# Nanobody variants against a bacterial methylated-DNA–[protein]-cysteine S-methyltransferase

Target methyltransferase: MKEKSPTAERSPRWQAIYEVVARIPYGRVATYGQVAALAGYPGRARQVGYALAGMPEDLDLPWHRVINAQGEVSPRTWTKIHEFQQVLLEREGIVFKGVRLDLKCYRWEPEDS

Starting nanobody binder, numbered sequentially along its chain: EVQLVESGGGLVQPGGSLTLSCAASGFSVRSAIMAWYRQAPGKKRELVAGILNRGETIYMDSVKGRFTISRDNAKNSVYLQMNSLRAEDTAVYYCARIPLLLGVESDKEDSWGQGTLVTVSS

This is the structural model for those sequences.
């Protein structure tokens, strides 16, 4: 049974994920796996997707800067959010070929803490 | 139950203006990501304009400077003001809420309302 998180304040895992996402700089991207690892949950990339889907609407995070490991914003599905995500990233100066960006150019490389 | 009802479409001359309305129920537009899409005959549905949860707006290039998206939290509604209309703007316009389903795959097709027809014709 899939349980909805009632709030971000009650889930330390989701709060850690949100704090990592908040750090992704303008014009840079991070993969789901990278966000999970930086949040302290390596191997839990799927949890990042669930945390973003359950994000409180009043939380202002750069969710659009989280992408898949192939550098794609459209994972072969025709959902509304992926079109929106690509437009937001293009406004930040990221160049796409189709639905794919070059992670060598745009992946966030945070300093190790 | 989430519902979005579009209205305000009609026949207009090139250079004219229309205001489209989207009445929402079952959720609040206050912090939602909302968008207008359009579909011309024989074409795929495309994003026209969006408004982020905190009010930042985006527009496709062909409508920048002519269209304005806004929301009215008291009326739980979203609007598209369309100015300087052209024949190429002829389409059925759809309002949509954009859920954050990043990284969460779904095999369900997105649902759409009936939309509101805008015809720009001399």
């Amino acid at each position: 049974m899939k349980e909805k998180s009632p709030t971000a304040e009650r889930s330390p895992r989701w709060q850690a994920i949100y704090e990592v996402v908040a750090r992704i700089p303008y014009g840079r991207v991070a993969t789901y796996g990278q966000v999970a690892a930086l949040a302290g949950y390596p191997g839990r990339a799927r949890q990042v997707g669930y945390a973003l889907a359950g994000m409180p609407e009043d939380l202002d995070l750069p969710w659009h800067r989280v992408i898949n490991a192939q550098g794609e914003v459209s994972p072969r599905t025709w959902t509304k959010i992926h079109e929106f995500q690509q437009v937001l990233l293009e406004r930040e100066g990221i160049v796409f070929k189709g639905v794919r960006l070059d992670l060598k150019c745009y992946r966030w490389e945070p300093e190790d803490s | 139950e989430v519902q979005l009802v579009e209205s305000g479409g009609g026949l207009v001359q090139p250079g004219g203006s229309l205001t489209l309305s989207c009445a929402a129920s079952g959720f609040s537009v206050r912090s939602a990501i909302m968008a207008w899409y359009r579909q011309a005959p024989g074409k795929k549905r495309e994003l026209v304009a969006g408004i982020l949860n905190r009010g930042e707006t985006i527009y496709m290039d062909s409508v920048k400077g002519r269209f304005t998206i806004s929301r009215d939290n008291a009326k739980n509604s979203v609007y598209l003001q369309m100015n300087s209309l052209r024949a190429e703007d002829t389409a059925v316009y759809y309002c949509a809420r954009i859920p954050l389903l990043l990284g969460v795959e779904s095999d369900k097709e997105d649902s759409w309302g009936q939309g509101t027809l805008v015809t720009v014709s001399s």

All structures and outcomes here come from comparing computed models, not from measurement.

## S to R at position 31

Binder S31, in CDR1, rests against target E57. What happens to affinity when it becomes R?

Result: Predicted affinity holds steady. R31 still lies against E57, but the opposite charges form no salt bridge. S31 stays.

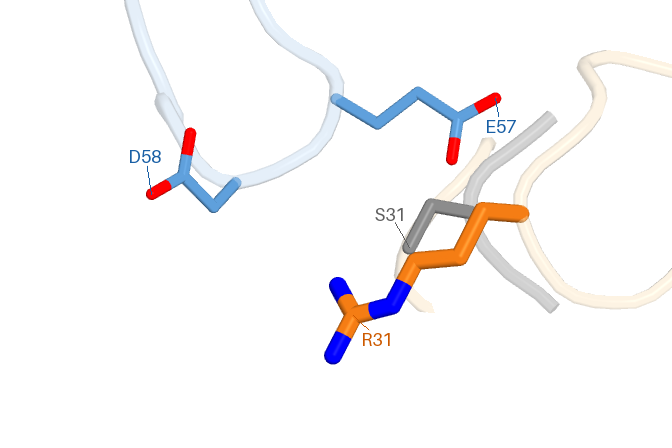
S to R at position 31 near target E57 and D58, with the old side chain gray, the new one orange and target residues blue. Dashes in these pictures mark polar contacts in a single prediction; the text follows the consensus of the predictions, so the two can differ.

## L to V at position 52, T to W at 57, I to Q at 98

Binder L52 contacts target F84 and L88, the backbone of binder T57 hydrogen-bonds to target R91, and binder I98 meets target K80, I81 and F84. If all three mutations were made, would binding suffer?

Result: Yes, binding is predicted to suffer, and the candidate is dropped. It cannot be placed reliably on the target. Weaker hydrophobic packing around F84 is plausible, but no single mutation can be blamed.

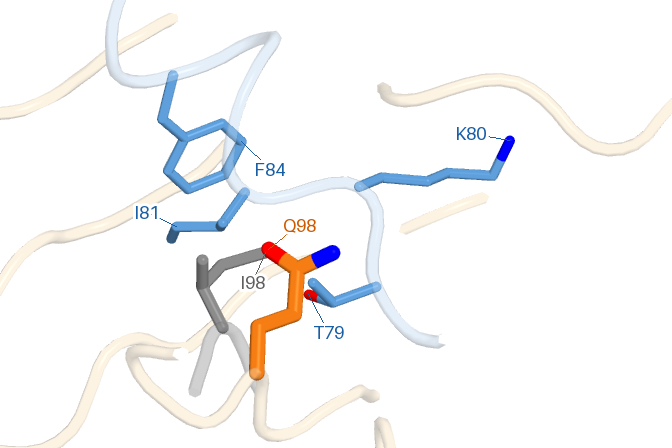
I to Q at position 98, with target K80, I81 and F84.

## L to F at position 100, D to W at 110

In the binder's CDR3, L100 contacts target W63 and I81, while D110 contacts target W78 and K80. Is enlarging both enhancing, neutral or detrimental?

Result: Strongly detrimental in the prediction, so neither is kept. No dependable binding arrangement emerges. Either aromatic side chain might crowd the interface.

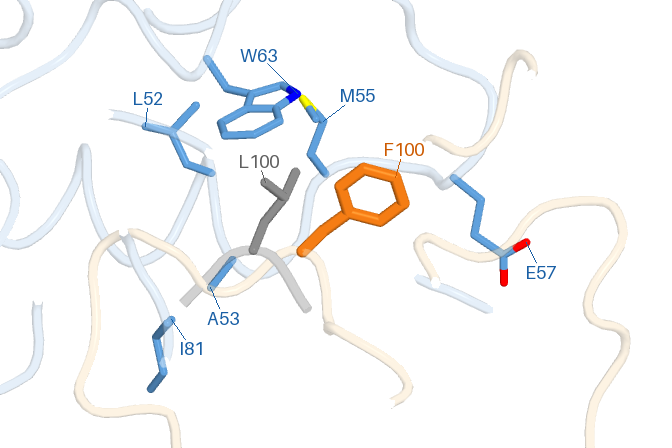
L to F at position 100, with target M55, W63 and I81 among its neighbors.

## S to K at position 28

Binder S28, in CDR1, makes no lasting contact with the target. How does affinity respond to K here?

Result: Modelled affinity is about the same. K28 also finds no partner, probably because it lies too far from the target. S28 stays.

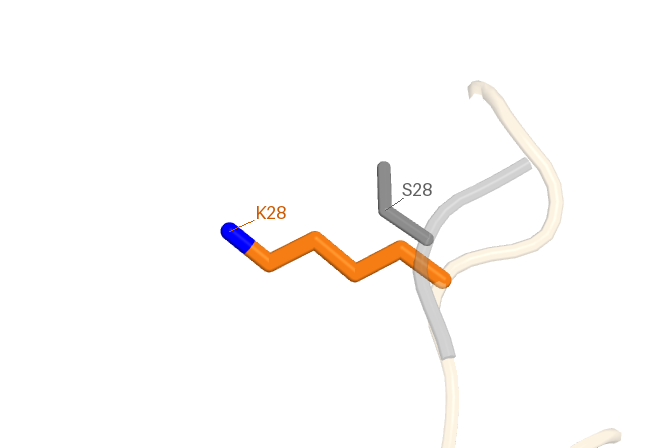
S to K at position 28, with no target residue close enough to draw.

## S to N at position 31

Binder S31 sits against target E57. Would binding suffer if it became N?

Result: No, it is expected to hold steady. N31 only grazes E57, which suggests that this contact contributes little. The mutation is not kept.

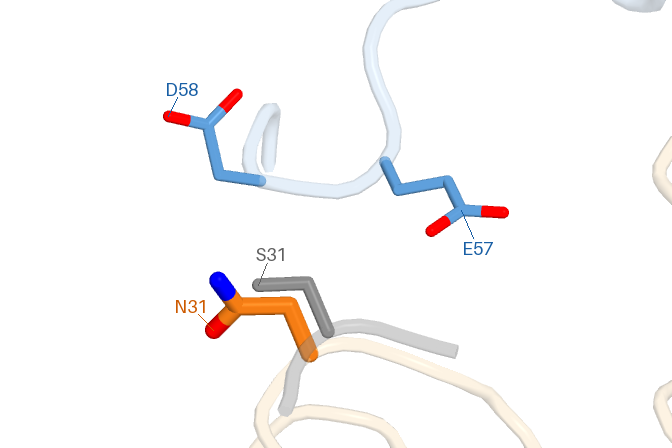
S to N at position 31, beside target E57 and D58.

## L to F at position 101

Binder L101, in CDR3, brushes target A53 and I81. How should F here be classed: enhancing, neutral or detrimental?

Result: Neutral for predicted affinity. F101 skims target A53 and H82, apparently burying too little of its ring to help. The starting sequence remains the best design so far.

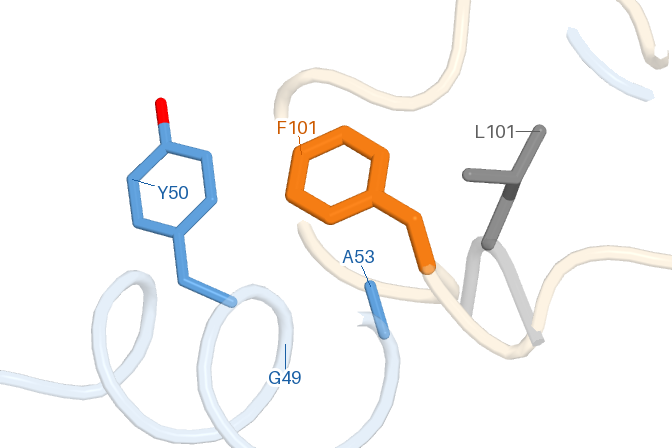
L to F at position 101, with target G49, Y50 and A53.

## L to A at position 101, K to E at 108, E to S at 109

Binder L101 lightly touches target A53 and I81, while binder K108 and E109 have no regular target partners. What happens to affinity when all three change?

Result: Computed affinity holds steady, and none is carried forward. A101 keeps the same faint contacts, and binder L102 gains one with target Q85. The replaced side chains seem to contribute little.

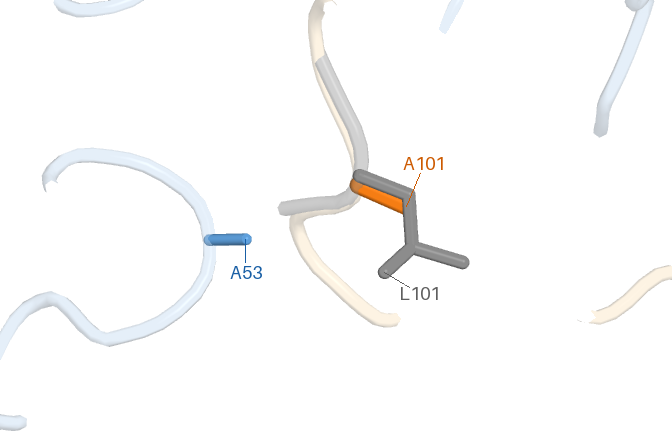
L to A at position 101, beside target A53.

## G to F at position 50, E to M at 109

Binder G50, in CDR2, just reaches target F84, and binder E109 has no stable target contact. If both mutations were made, would binding suffer?

Result: Yes, predicted binding suffers badly, and both are discarded. The complex is too uncertain to read contacts from. A ring in place of glycine may leave no room for F84, though that mutation is not tested alone.

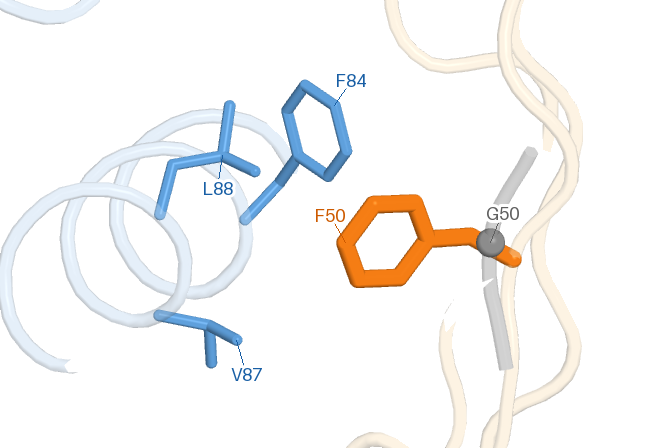
G to F at position 50, with target F84, V87 and L88.

## G to D at position 55, T to R at 57, E to S at 109

Of these binder residues, only T57 consistently engages the target, through a backbone hydrogen bond to target R91. Is the combination enhancing, neutral or detrimental?

Result: Neutral in the model, so it is set aside. R57 keeps the bond, as a backbone interaction allows, while D55 and S109 find no partners. Binder I58 gains contact with target L88 without evident benefit.

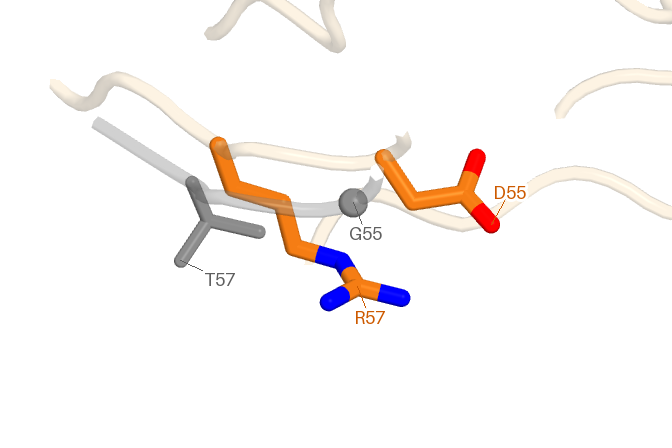
T to R at position 57 and G to D at position 55, with no target residue close enough to draw.

## R to N at position 54

Binder R54, in CDR2, lies against target D60. What happens to affinity when N replaces it?

Result: Predicted affinity rises, making this the best design so far. N54 keeps the contact and adds a hydrogen bond to D60, while binder I58 trades target R91 for L88. The short amide may meet the carboxylate at a better distance than the long arginine, which forms no salt bridge there.

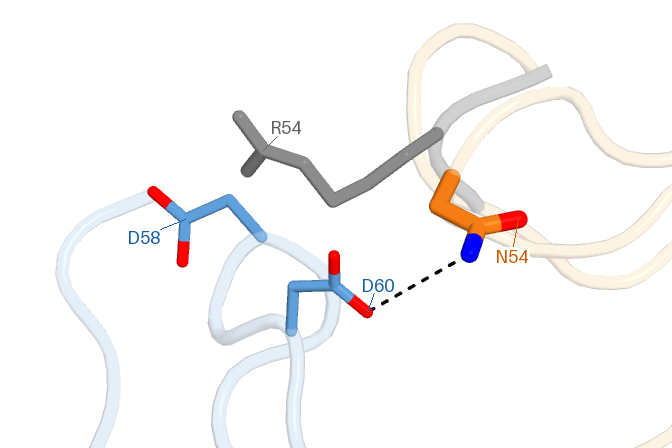
R to N at position 54, with target D58 and D60.

## N to R at position 53, L to N at 101

Binder N53 grazes target E57, L59 and W63, and binder L101 now skims target A53, T79, I81 and H82. Would binding suffer with both mutations?

Result: No, binding is predicted to improve greatly, and both join N54 in the best design so far. R53 rests on target M55 and hydrogen-bonds to the backbone of M55 and P56. N101 sits against target G49 and bonds to its backbone.

The binder also shifts. Its Y37 bonds to the backbone of target I81, its M60 reaches target V87, and its L100 trades target I81 for M55. Binder I98 leaves target K80, and binder L102 leaves target W63. Hydrogen-bond donors that reach exposed target backbone probably anchor both loops, but the credit belongs to the pair.

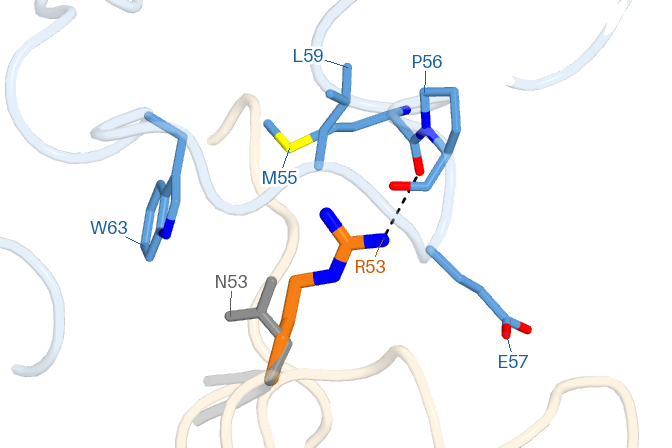
N to R at position 53, with target M55, P56, E57, L59 and W63.

## L to V at position 100

Binder L100 now nestles against target L52, M55 and W63. Is V here enhancing, neutral or detrimental?

Result: Highly detrimental to modelled affinity, so it is not kept. V100 retains target L52 and W63 but misses M55. Binder R53 also loses its hold on M55, and binder Y37 its bond to target I81. Gains elsewhere, including a bond from binder S31 to target E57, do not compensate. Valine seems too short for this patch.

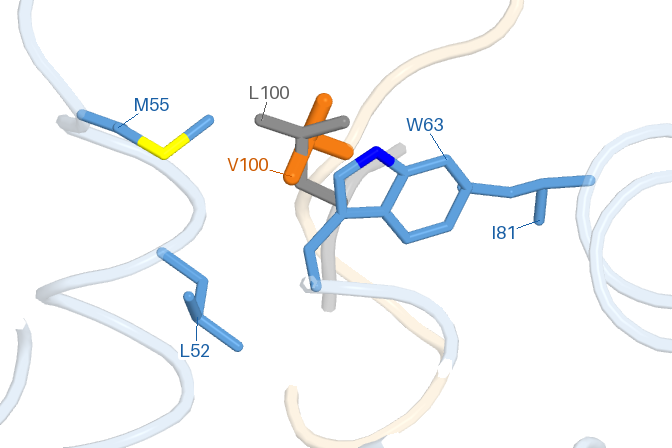
L to V at position 100, with target L52, M55, W63 and I81.

## N to D at position 101

Binder N101 touches target G49 and hydrogen-bonds to its backbone. What happens to affinity with the similarly shaped D?

Result: Predicted affinity falls sharply, and N101 stays. D101 leaves G49 for target A53, and the bonds from binder Y37 to target I81 and from binder L102 to target S74 disappear. The likely cause is that charged aspartate cannot donate a hydrogen bond to a backbone carbonyl, as asparagine can.

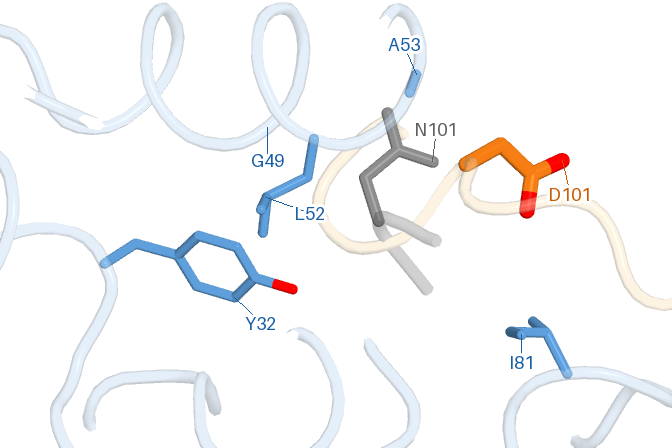
N to D at position 101, with target Y32, G49 and A53 among its neighbors.

## I to L at position 33, E to Y at 105, D to I at 110

Binder I33 contacts target W63 and F84, and binder E105 brushes target R46. Binder D110 lies against target I81 and forms a salt bridge with target R76. If all three changed, would binding suffer?

Result: Yes, computed binding suffers greatly, and none is kept. L33 retains its partners and Y105 settles against R46, but I110 holds only I81. Binder A35 and M60 lose contacts, and binder Y37 loses its hydrogen bond. The missing salt bridge is a plausible cause, although the other mutations may contribute.

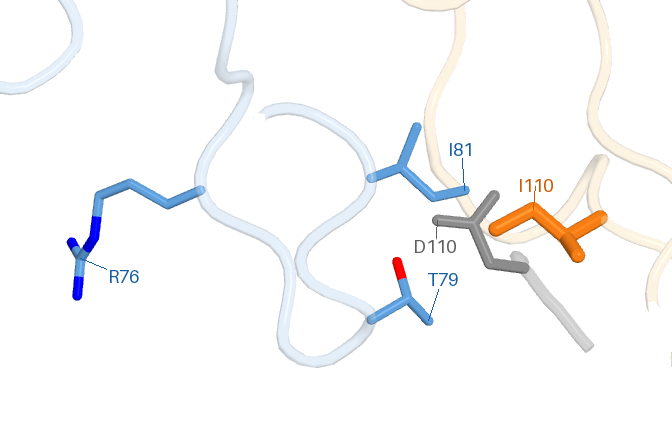
D to I at position 110, with target R76, T79 and I81.

## R to S at position 53, L to F at 100, G to A at 103

Binder R53 bonds to the backbone of target M55 and P56, and binder L100 contacts target L52, M55 and W63. The backbone of binder G103 bonds to target Y32 and V73. Are these mutations together enhancing, neutral or detrimental?

Result: Severely detrimental in the prediction, and all are dropped. With no trustworthy placement, the cause is uncertain. Serine may lack reach, phenylalanine may be too bulky, or alanine may disturb a close backbone approach.

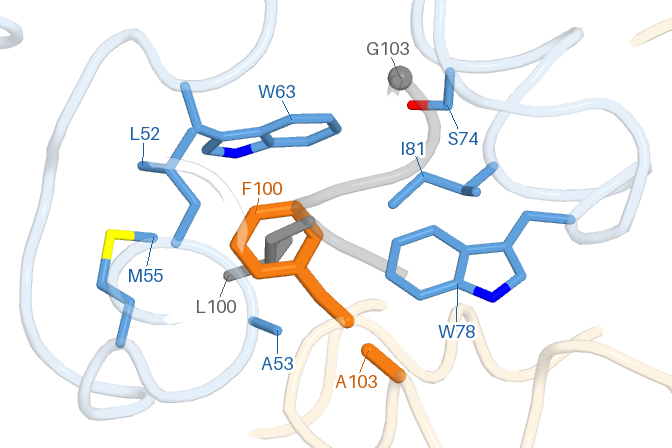
L to F at position 100 and G to A at position 103, with target residues including M55, W63, S74 and I81.

## N to A at position 54, T to E at 57, L to M at 100

Binder N54 hydrogen-bonds to target D60, binder T57 now only grazes target R91, and binder L100 meets target L52, M55 and W63. What happens to affinity when all three are replaced?

Result: Affinity is predicted to rise, and all three enter the best design so far. Binder A54 loses the bond to D60, binder E57 has no persistent partner, and M100 lies against target M55 and W63. These contacts do not explain the gain, though flexible methionine may fit the surface more closely.

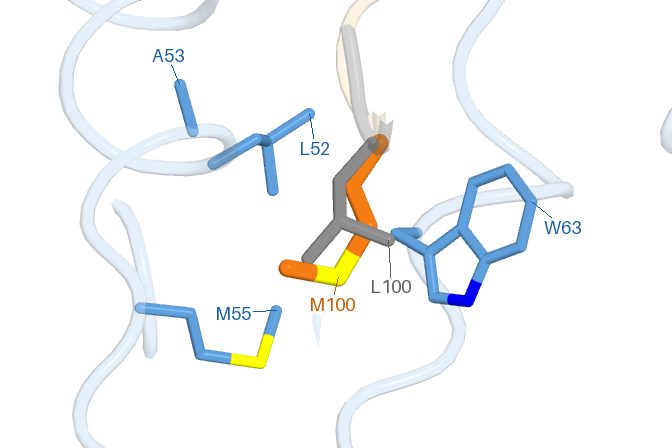
L to M at position 100, with target L52, A53, M55 and W63.

## M to L at position 100

Binder M100 contacts target M55 and W63. If it returned to L, with binder A54 and E57 left in place, would binding suffer?

Result: Yes, modelled binding suffers heavily, so M100 stays. L100 keeps only W63, and binder R53 no longer rests on M55. Binder A35 and Y37 lose packing against target F84 and I81, respectively. This single mutation shows that methionine matters in this background, perhaps because its unbranched chain reaches M55 without displacing its neighbors.

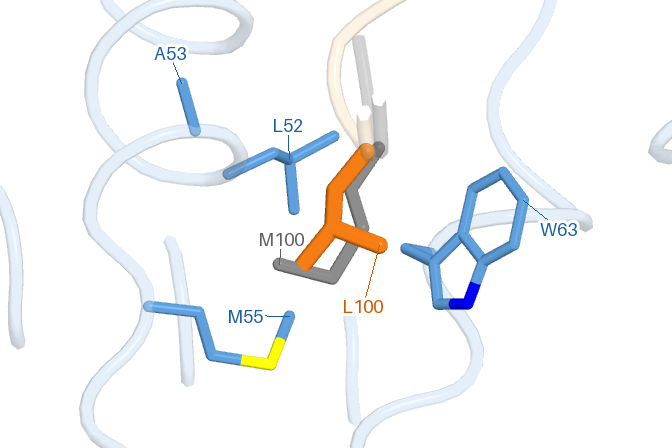
M to L at position 100, with target L52, A53, M55 and W63.

## M to Y at position 100, S to R at 106

Binder M100 sits on target M55 and W63, while binder S106 lightly touches target R76. Is this pair of mutations enhancing, neutral or detrimental?

Result: Strongly detrimental to predicted affinity, and neither is kept. Y100 contacts target L52, M55 and W63, but R106 brings a positive charge close to R76, and binder D110 loses its salt bridge to that residue. Repulsion is a likely contributor, though its effect cannot be separated from tyrosine's bulk.

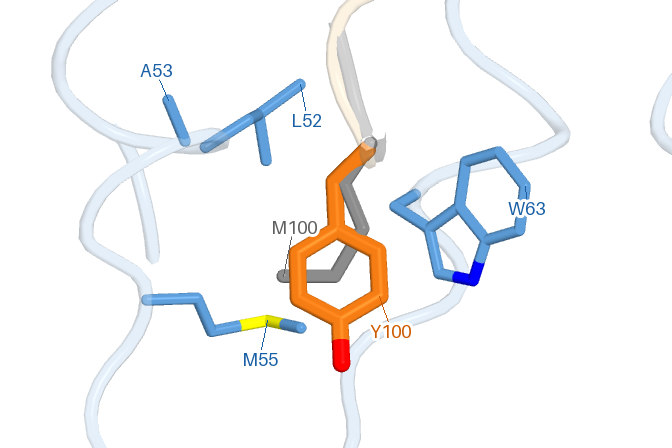
M to Y at position 100, with target L52, A53, M55 and W63.

## The final design and what this target wants

The best design overall carries N to R at position 53, R to A at 54, T to E at 57, L to M at 100 and L to N at 101. It is predicted to bind far better than the start, and its interface is modelled with confidence.

Final sequence: EVQLVESGGGLVQPGGSLTLSCAASGFSVRSAIMAWYRQAPGKKRELVAGILRAGEEIYMDSVKGRFTISRDNAKNSVYLQMNSLRAEDTAVYYCARIPMNLGVESDKEDSWGQGTLVTVSS

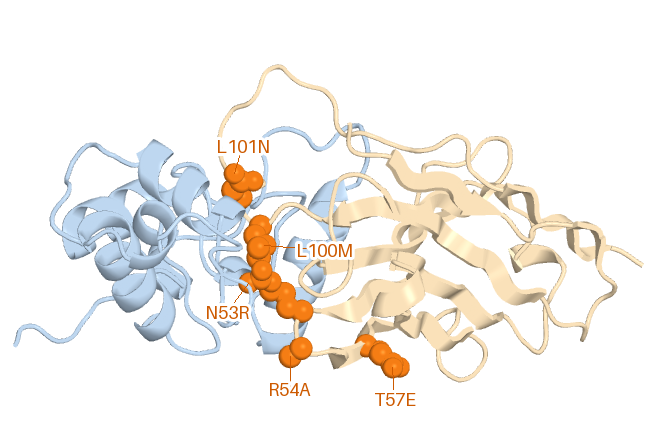
The whole final complex, with the target pale blue, the binder pale orange and side chains that differ from the start as orange spheres.

The predictions favor hydrophobic cover for target W63, I81, F84, V87 and L88, supplied by binder I33, A35, L47, L52, I58, M60, I98 and L102. At binder position 100 they favor methionine, which spans target M55 and W63.

Around this core, they favor hydrogen bonds to the target's backbone: a long donor such as binder R53 for target M55, P56 and L59, the neutral amide of binder N101 for target G49, and binder Y37 for target I81. The backbone of binder L102 and G103 adds bonds to target S74, Y32 and V73. Acidic binder E56 and D110 pair with target R91 and R76, respectively.

The predictions argue against valine or a return to leucine at binder position 100, and against aspartate at 101. Evidence from combined mutations also cautions against aromatics at 50 or 100, polarity at 98, losing the acid at 110 and placing positive charge near target R76. Mutations at binder positions 28, 31, 55 and 108 make little predicted difference to the starting design, so the more promising places to work are those that reach the hydrophobic patch or nearby exposed backbone.